Our target is a DUF2241 domain-containing protein: MSGERDLDKLQRHLAPTLHPETFVYCSFPDFRLPPGLEPICTFREAEGLTAIVEQAAADRVEVPHVFKARMITLTVHSSLEAIGLLASVATSLATAGIPCNAVAAYHHDHLFVPNELADQALSVLHGIATDRASMPTAAR

We start from this antibody Fv, numbered sequentially along each chain: VH: QVQLQQPGAELVKPGASVRLSCKASGYTFTDYYMYWVRQRPGQGLQSIGGIDPEDGKTNFNERFKTKATLTVDKSSSIAYLQLNSLTSEDSAVYYCTRGQEGSNNGILEYWGQGTLVTVSA VL: DIQMTQTTSSLSASLGDRVTISCRASQDVYGYLNWYQQKPDGTVKLLIYYAKKLHSGVSSRFSGSGSGTDYSLTIKNLEQEDIATYFCQQGFRHSGTFGGGTKLEIK

In silico complex, binder last:
Amino acid sequence: MSGERDLDKLQRHLAPTLHPETFVYCSFPDFRLPPGLEPICTFREAEGLTAIVEQAAADRVEVPHVFKARMITLTVHSSLEAIGLLASVATSLATAGIPCNAVAAYHHDHLFVPNELADQALSVLHGIATDRASMPTAAR
Amino acid sequence: QVQLQQPGAELVKPGASVRLSCKASGYTFTDYYMYWVRQRPGQGLQSIGGIDPEDGKTNFNERFKTKATLTVDKSSSIAYLQLNSLTSEDSAVYYCTRGQEGSNNGILEYWGQGTLVTVSA
Amino acid sequence: DIQMTQTTSSLSASLGDRVTISCRASQDVYGYLNWYQQKPDGTVKLLIYYAKKLHSGVSSRFSGSGSGTDYSLTIKNLEQEDIATYFCQQGFRHSGTFGGGTKLEIK
């Protein structure tokens, strides 16, 4: 029932999927959402309610937003107790100069990267799986 | 040091057009929305609109949609407000003002000194 | 456009007083409410954003409150340099709209 914990297996089967939508981050200072937004993620902070929404919805409702992003889902089923997966992913993207904001959800990890760097980010993530697959297990 | 430099004054004739400049310095020009605000003599502040210098997209207060045009010159870090078909009602101080980094939230953090436009025959 | 109303156009107070300036929006602005100070020489600066957040470098004598359609700015321990006109502004939609302003005078 729980997801995979083994870092080596997770990296080999990462299976990143780039979503076609563009997403943006909003912060609602009074913790209320206007009608017409369907956030894919919300998070309550001291400063307000963070909401990740499709850019098209934010522009249609005309709410302020930042960070035009694309979402990459790591389709491997990771355990919430897995160690090192997000760290290795974030390190690889950082080495390539790519900002990465992660949501570690119930079934999958989801990455939000700048819209203009999305294809490069996807290539980096595919490289993780390819490099792991060609490495002898004993050498790890 | 953020600076928004505007000419002090412009004298124009009724029916003419004018293009007001706002020279930005001390920050990365394309990372911040630029907004324009009008104040007629003895009156309050009126929002004109804003522009994203990265892609040139604009938003206008409905009163100004046909009166005003916003543009930028990325290479020189200058924002422009063009006002058309001027009448005495357009005599005012025109401010440029800069938003917050990466956001279109309309929070106007830094203000130019304003350009006094006088429309007189 | 969202209409912003400051029903008090001028307000007279004494040094050391506590004053409150009100602002009402014609529709919910979801906490995207900012306050500005305009000095008599025309200089404008941001005081409060997101209804309650003090802008960097602004005296803690200023505070903001409110939600939905009703907002206020409070100035404690009024000082001579607080002589100004105070504007609310919604930052929820379009380039924002301002209230008509409240002129604060020291009697």

Every structure and binding effect here comes from prediction, not measurement.

The first variant carries light-chain Y30N and Y32W. One would expect it to bind far more weakly than our starting design. Light-chain Y30 lies against target R32 and P34, while light-chain Y32 hydrogen-bonds to the target's S27 backbone and touches F28, P29 and P64. With one ring removed and the other enlarged, the antibody cannot be placed reliably, and we keep neither substitution.

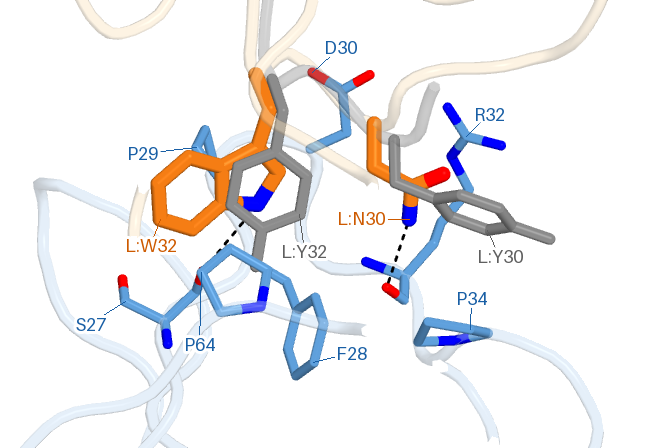
Light-chain Y30N and Y32W near target S27, F28, P29, R32, P34 and P64, with old side chains gray, new ones orange and target residues blue. Here and below, any dashes link polar atoms that lie close in one sampled model; the text follows the consensus of the predictions, so the two can differ.

Next come light-chain Y30R and G91S, whose predicted effect on binding is strongly unfavorable. The pose is again uncertain, so we can only infer why. Arginine puts a positive charge where tyrosine met the target's positive R32, and serine may crowd a spot where glycine just grazes target P64.

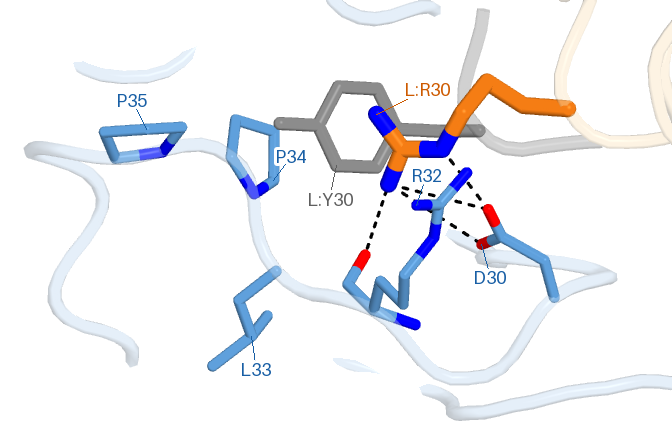
Light-chain Y30R beside target D30, R32 and P34.

Engineered into the starting design, light-chain Y32M and H94L tighten predicted binding. Methionine gives up tyrosine's hydrogen bond but still rests on target F28 and P29. Where histidine leaned on target E62, leucine packs against P64, and its backbone hydrogen-bonds to that of E62. Nonpolar side chains plausibly suit these prolines, though we cannot divide the credit. This variant becomes the working design.

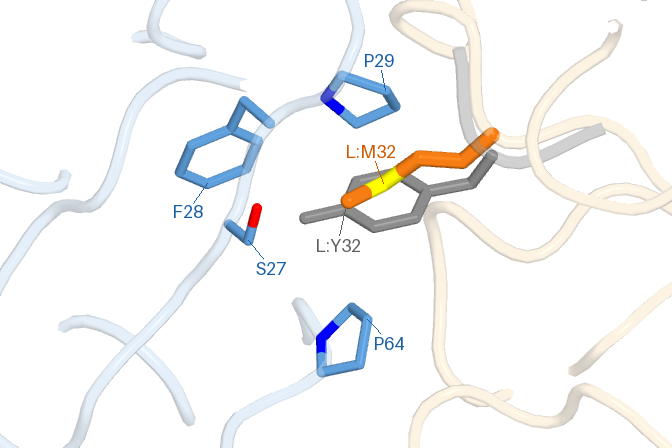
Light-chain Y32M with target S27, F28, P29 and P64.

From it we build a variant with heavy-chain Y33H and light-chain G31P, which is modelled as much the weaker binder. Histidine loses tyrosine's faint touch on target K68. Proline settles against target D30, which glycine only skimmed. Elsewhere, heavy-chain D52 gains a salt bridge to target K68, and heavy-chain N104 gains hydrogen bonds to target H65, so the contacts do not explain the loss. Perhaps proline strains its loop.

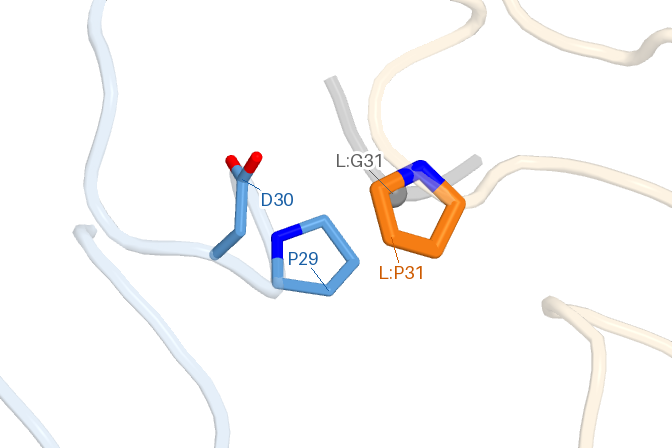
Light-chain G31P next to target P29 and D30.

Now take light-chain D28K and G31R. We would expect far weaker binding than with the working design. The aspartate forms a salt bridge with target R32, and the glycine sits lightly by target P29 and D30. The variant has no trustworthy pose, but removing that bridge and adding two positive charges near an arginine is a plausible cause.

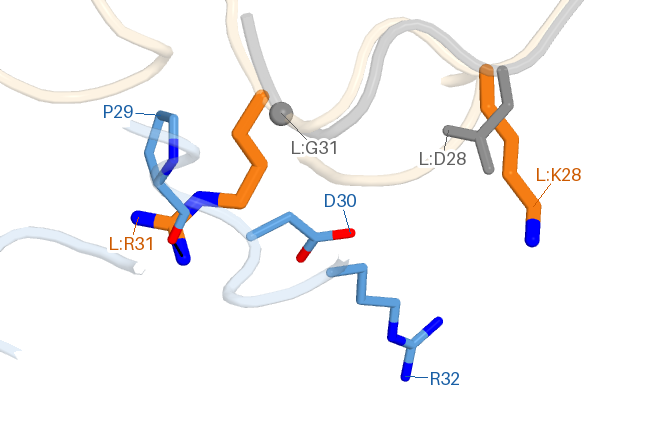
Light-chain D28K and G31R with target P29, D30 and R32.

For heavy-chain D55Y with light-chain F92V, the computed effect is strongly unfavorable. Tyrosine forfeits the salt bridge to target K68 and scarcely reaches target E116. Phenylalanine covers target P34 and V63, whereas the shorter valine only brushes them. Either loss could matter.

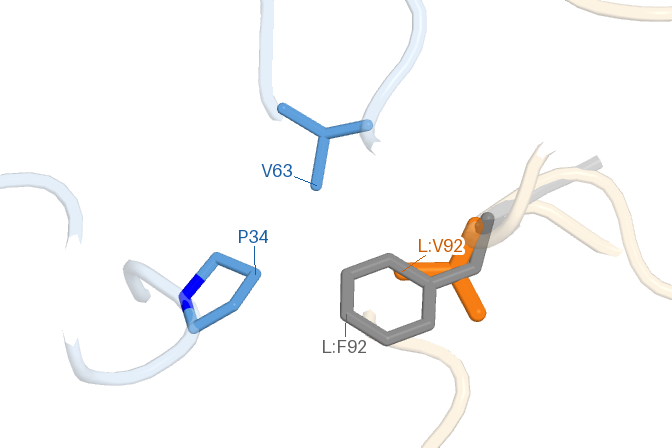
Light-chain F92V opposite target P34 and V63.

Introduced together, heavy-chain G102D and light-chain R93K leave predicted binding about the same. The aspartate, like the glycine, hardly meets target V66. Lysine does what arginine did, hydrogen-bonding to the target's V61 backbone and lying along E62. The working design stays as it is.

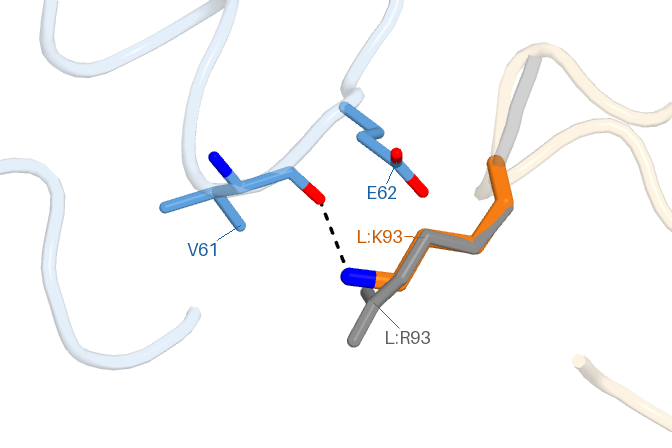
Light-chain R93K beside target V61 and E62.

Another variant pairs light-chain R93K with light-chain G91K, and it is predicted to be the weaker binder. For all its length, the lysine at 91 only grazes target P64, as glycine did. The lysine at 93 keeps its bond to target V61 but loses contact with E62, so the added bulk may be disturbing the loop.

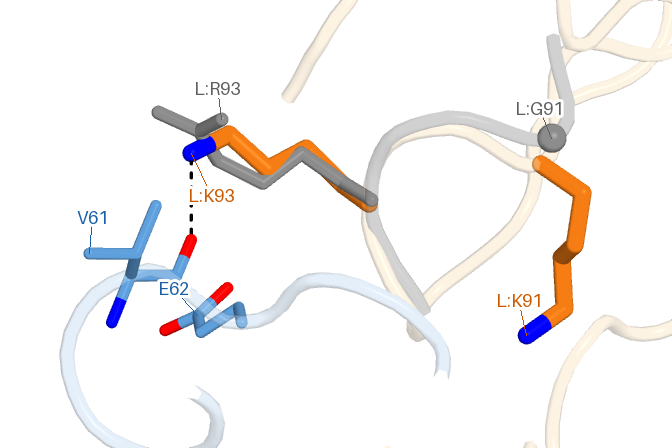
Light-chain G91K and R93K with target V61 and E62.

What about heavy-chain G102K with light-chain Y30V? One would expect much weaker binding. The lysine remains at the fringe, by target V66. Valine, however, cannot reproduce tyrosine's packing against target R32 and P34, and makes only glancing contacts. All three variants that replace this tyrosine fare badly, which suggests the ring matters, although each carries a second substitution.

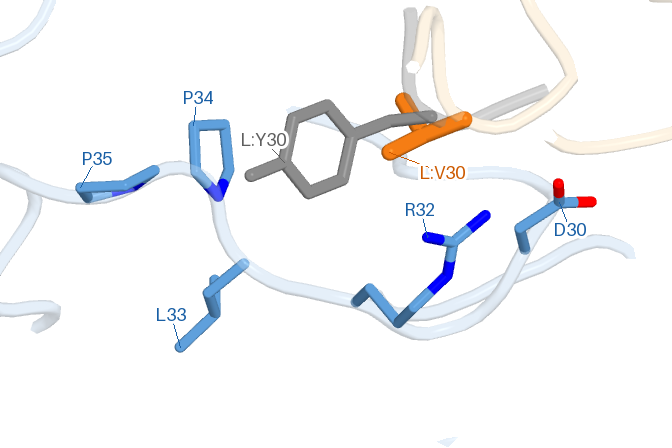
Light-chain Y30V near target D30, R32 and P34.

With light-chain G91A and F92L, the modelled effect on binding is unfavorable. Alanine adds nothing to glycine's marginal contact with target P64. Leucine, like valine earlier, only skims target P34 and V63, where phenylalanine sat snugly. Being hydrophobic is apparently not enough, and this patch may need a broad ring.

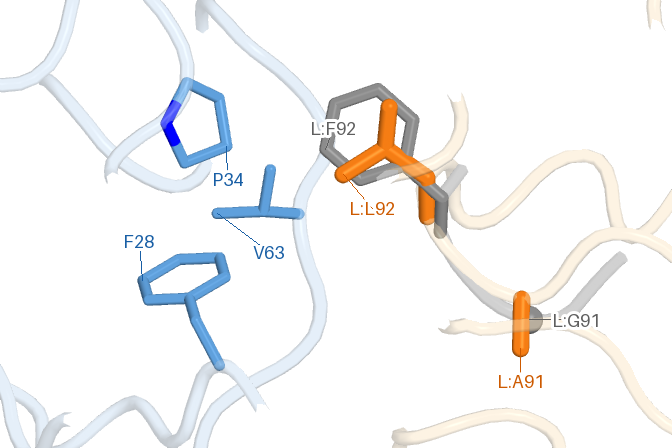
Light-chain G91A and F92L with target F28, P34 and V63.

Placed in the working design, heavy-chain K57I and N105K greatly loosen predicted binding. Isoleucine removes a positive charge near target K68, while the new lysine keeps asparagine's contact with target P64 and adds a hydrogen bond to the H65 backbone. That sounds helpful, but heavy-chain N104 loses its own hold on those same two residues. Displacing this neighbor may cost more than the substitutions gain.

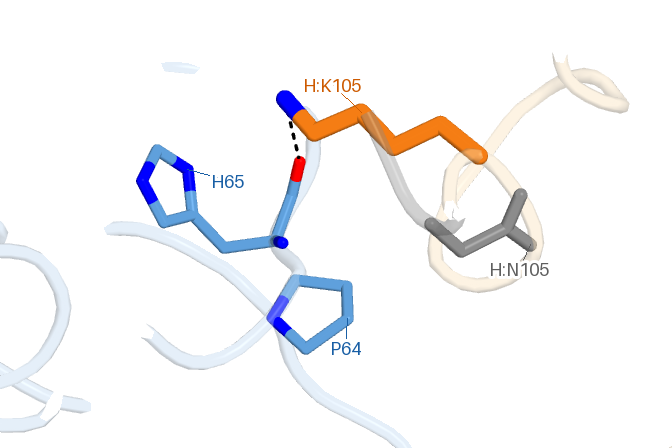
Heavy-chain N105K beside target P64 and H65.

We then build heavy-chain D55Q with light-chain L94T, a variant computed to be the weaker binder. Neutral glutamine cannot keep the salt bridge to target K68. Threonine retains the backbone hydrogen bond to target E62 but loses leucine's packing against P64. A new salt bridge between light-chain R93 and target E62 apparently does not compensate.

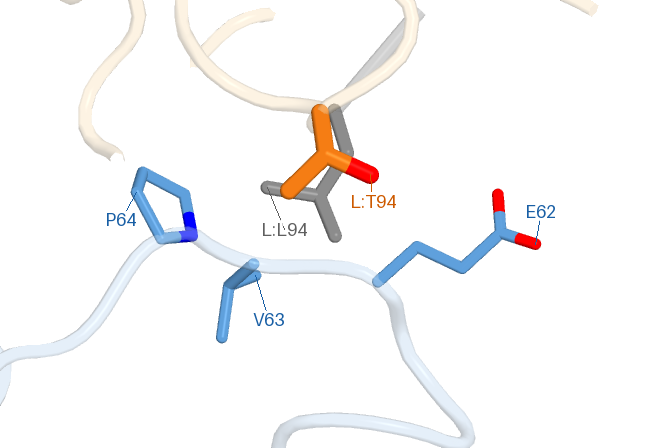
Light-chain L94T alongside target E62, V63 and P64.

Consider heavy-chain Y33F and N104R. We would expect this variant to bind far more weakly. Phenylalanine loses tyrosine's slight contact with target K68. Asparagine at 104 rests on target P64 and hydrogen-bonds to the H65 backbone; arginine still bonds to that backbone, but lies against H65 instead. Leaving P64 may contribute, though these modest shifts hardly explain so large a drop.

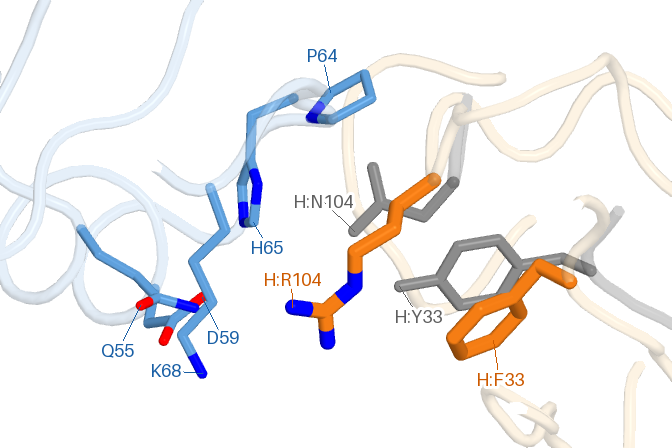
Heavy-chain Y33F and N104R with target P64, H65 and K68.

Now we combine light-chain G31L and R93K, and the predicted effect on binding is favorable. Leucine packs against target P29 and D30, which glycine barely reached, while lysine preserves arginine's contacts with target V61 and E62. The added packing is a plausible explanation, but neither substitution is tested alone. Both join the working design.

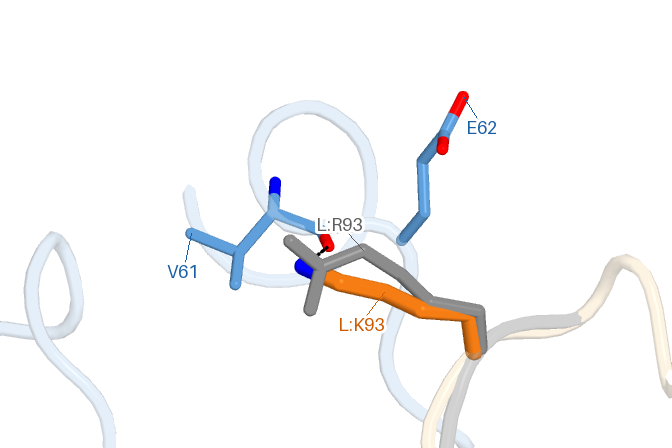
Light-chain R93K next to target V61 and E62.

That gives us the best design overall, carrying light-chain G31L, Y32M, R93K and H94L. Its interface is modelled with confidence, and it is predicted to bind far better than our starting point.

Here is its sequence: VH: QVQLQQPGAELVKPGASVRLSCKASGYTFTDYYMYWVRQRPGQGLQSIGGIDPEDGKTNFNERFKTKATLTVDKSSSIAYLQLNSLTSEDSAVYYCTRGQEGSNNGILEYWGQGTLVTVSA VL: DIQMTQTTSSLSASLGDRVTISCRASQDVYLMLNWYQQKPDGTVKLLIYYAKKLHSGVSSRFSGSGSGTDYSLTIKNLEQEDIATYFCQQGFKLSGTFGGGTKLEIK

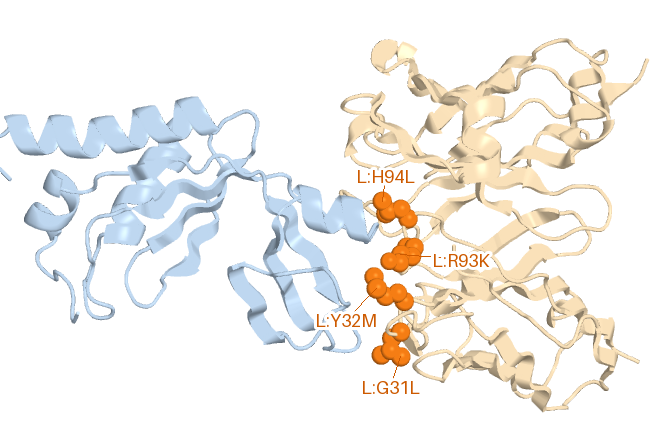
The final complex, with the target pale blue, the binder pale orange and side chains that differ from the start as orange spheres.

So what does this target want? The predictions favor nonpolar cover for its prolines. On the light chain, that means L31, M32 and Y50 around target P29, aromatic rings at 30 and 92 against target P34, and L94 on target P64. Heavy-chain N104 and N105 also rest on that last proline.

Around this packing, they favor acidic side chains facing the target's basic ones: light-chain D28 for target R32, and heavy-chain D55 for target K68. Hydrogen bonds to the target's backbone complete the interface, from heavy-chain N104 to H65, light-chain L94 to E62, and either lysine or arginine at light-chain 93 to V61.

Remembering that every substitution comes paired with another, we can say the predictions discourage shrinking those two aromatic residues, breaking those salt bridges, enlarging light-chain G91, putting proline or arginine at light-chain 31, and replacing heavy-chain N104 or N105 with long, positively charged side chains.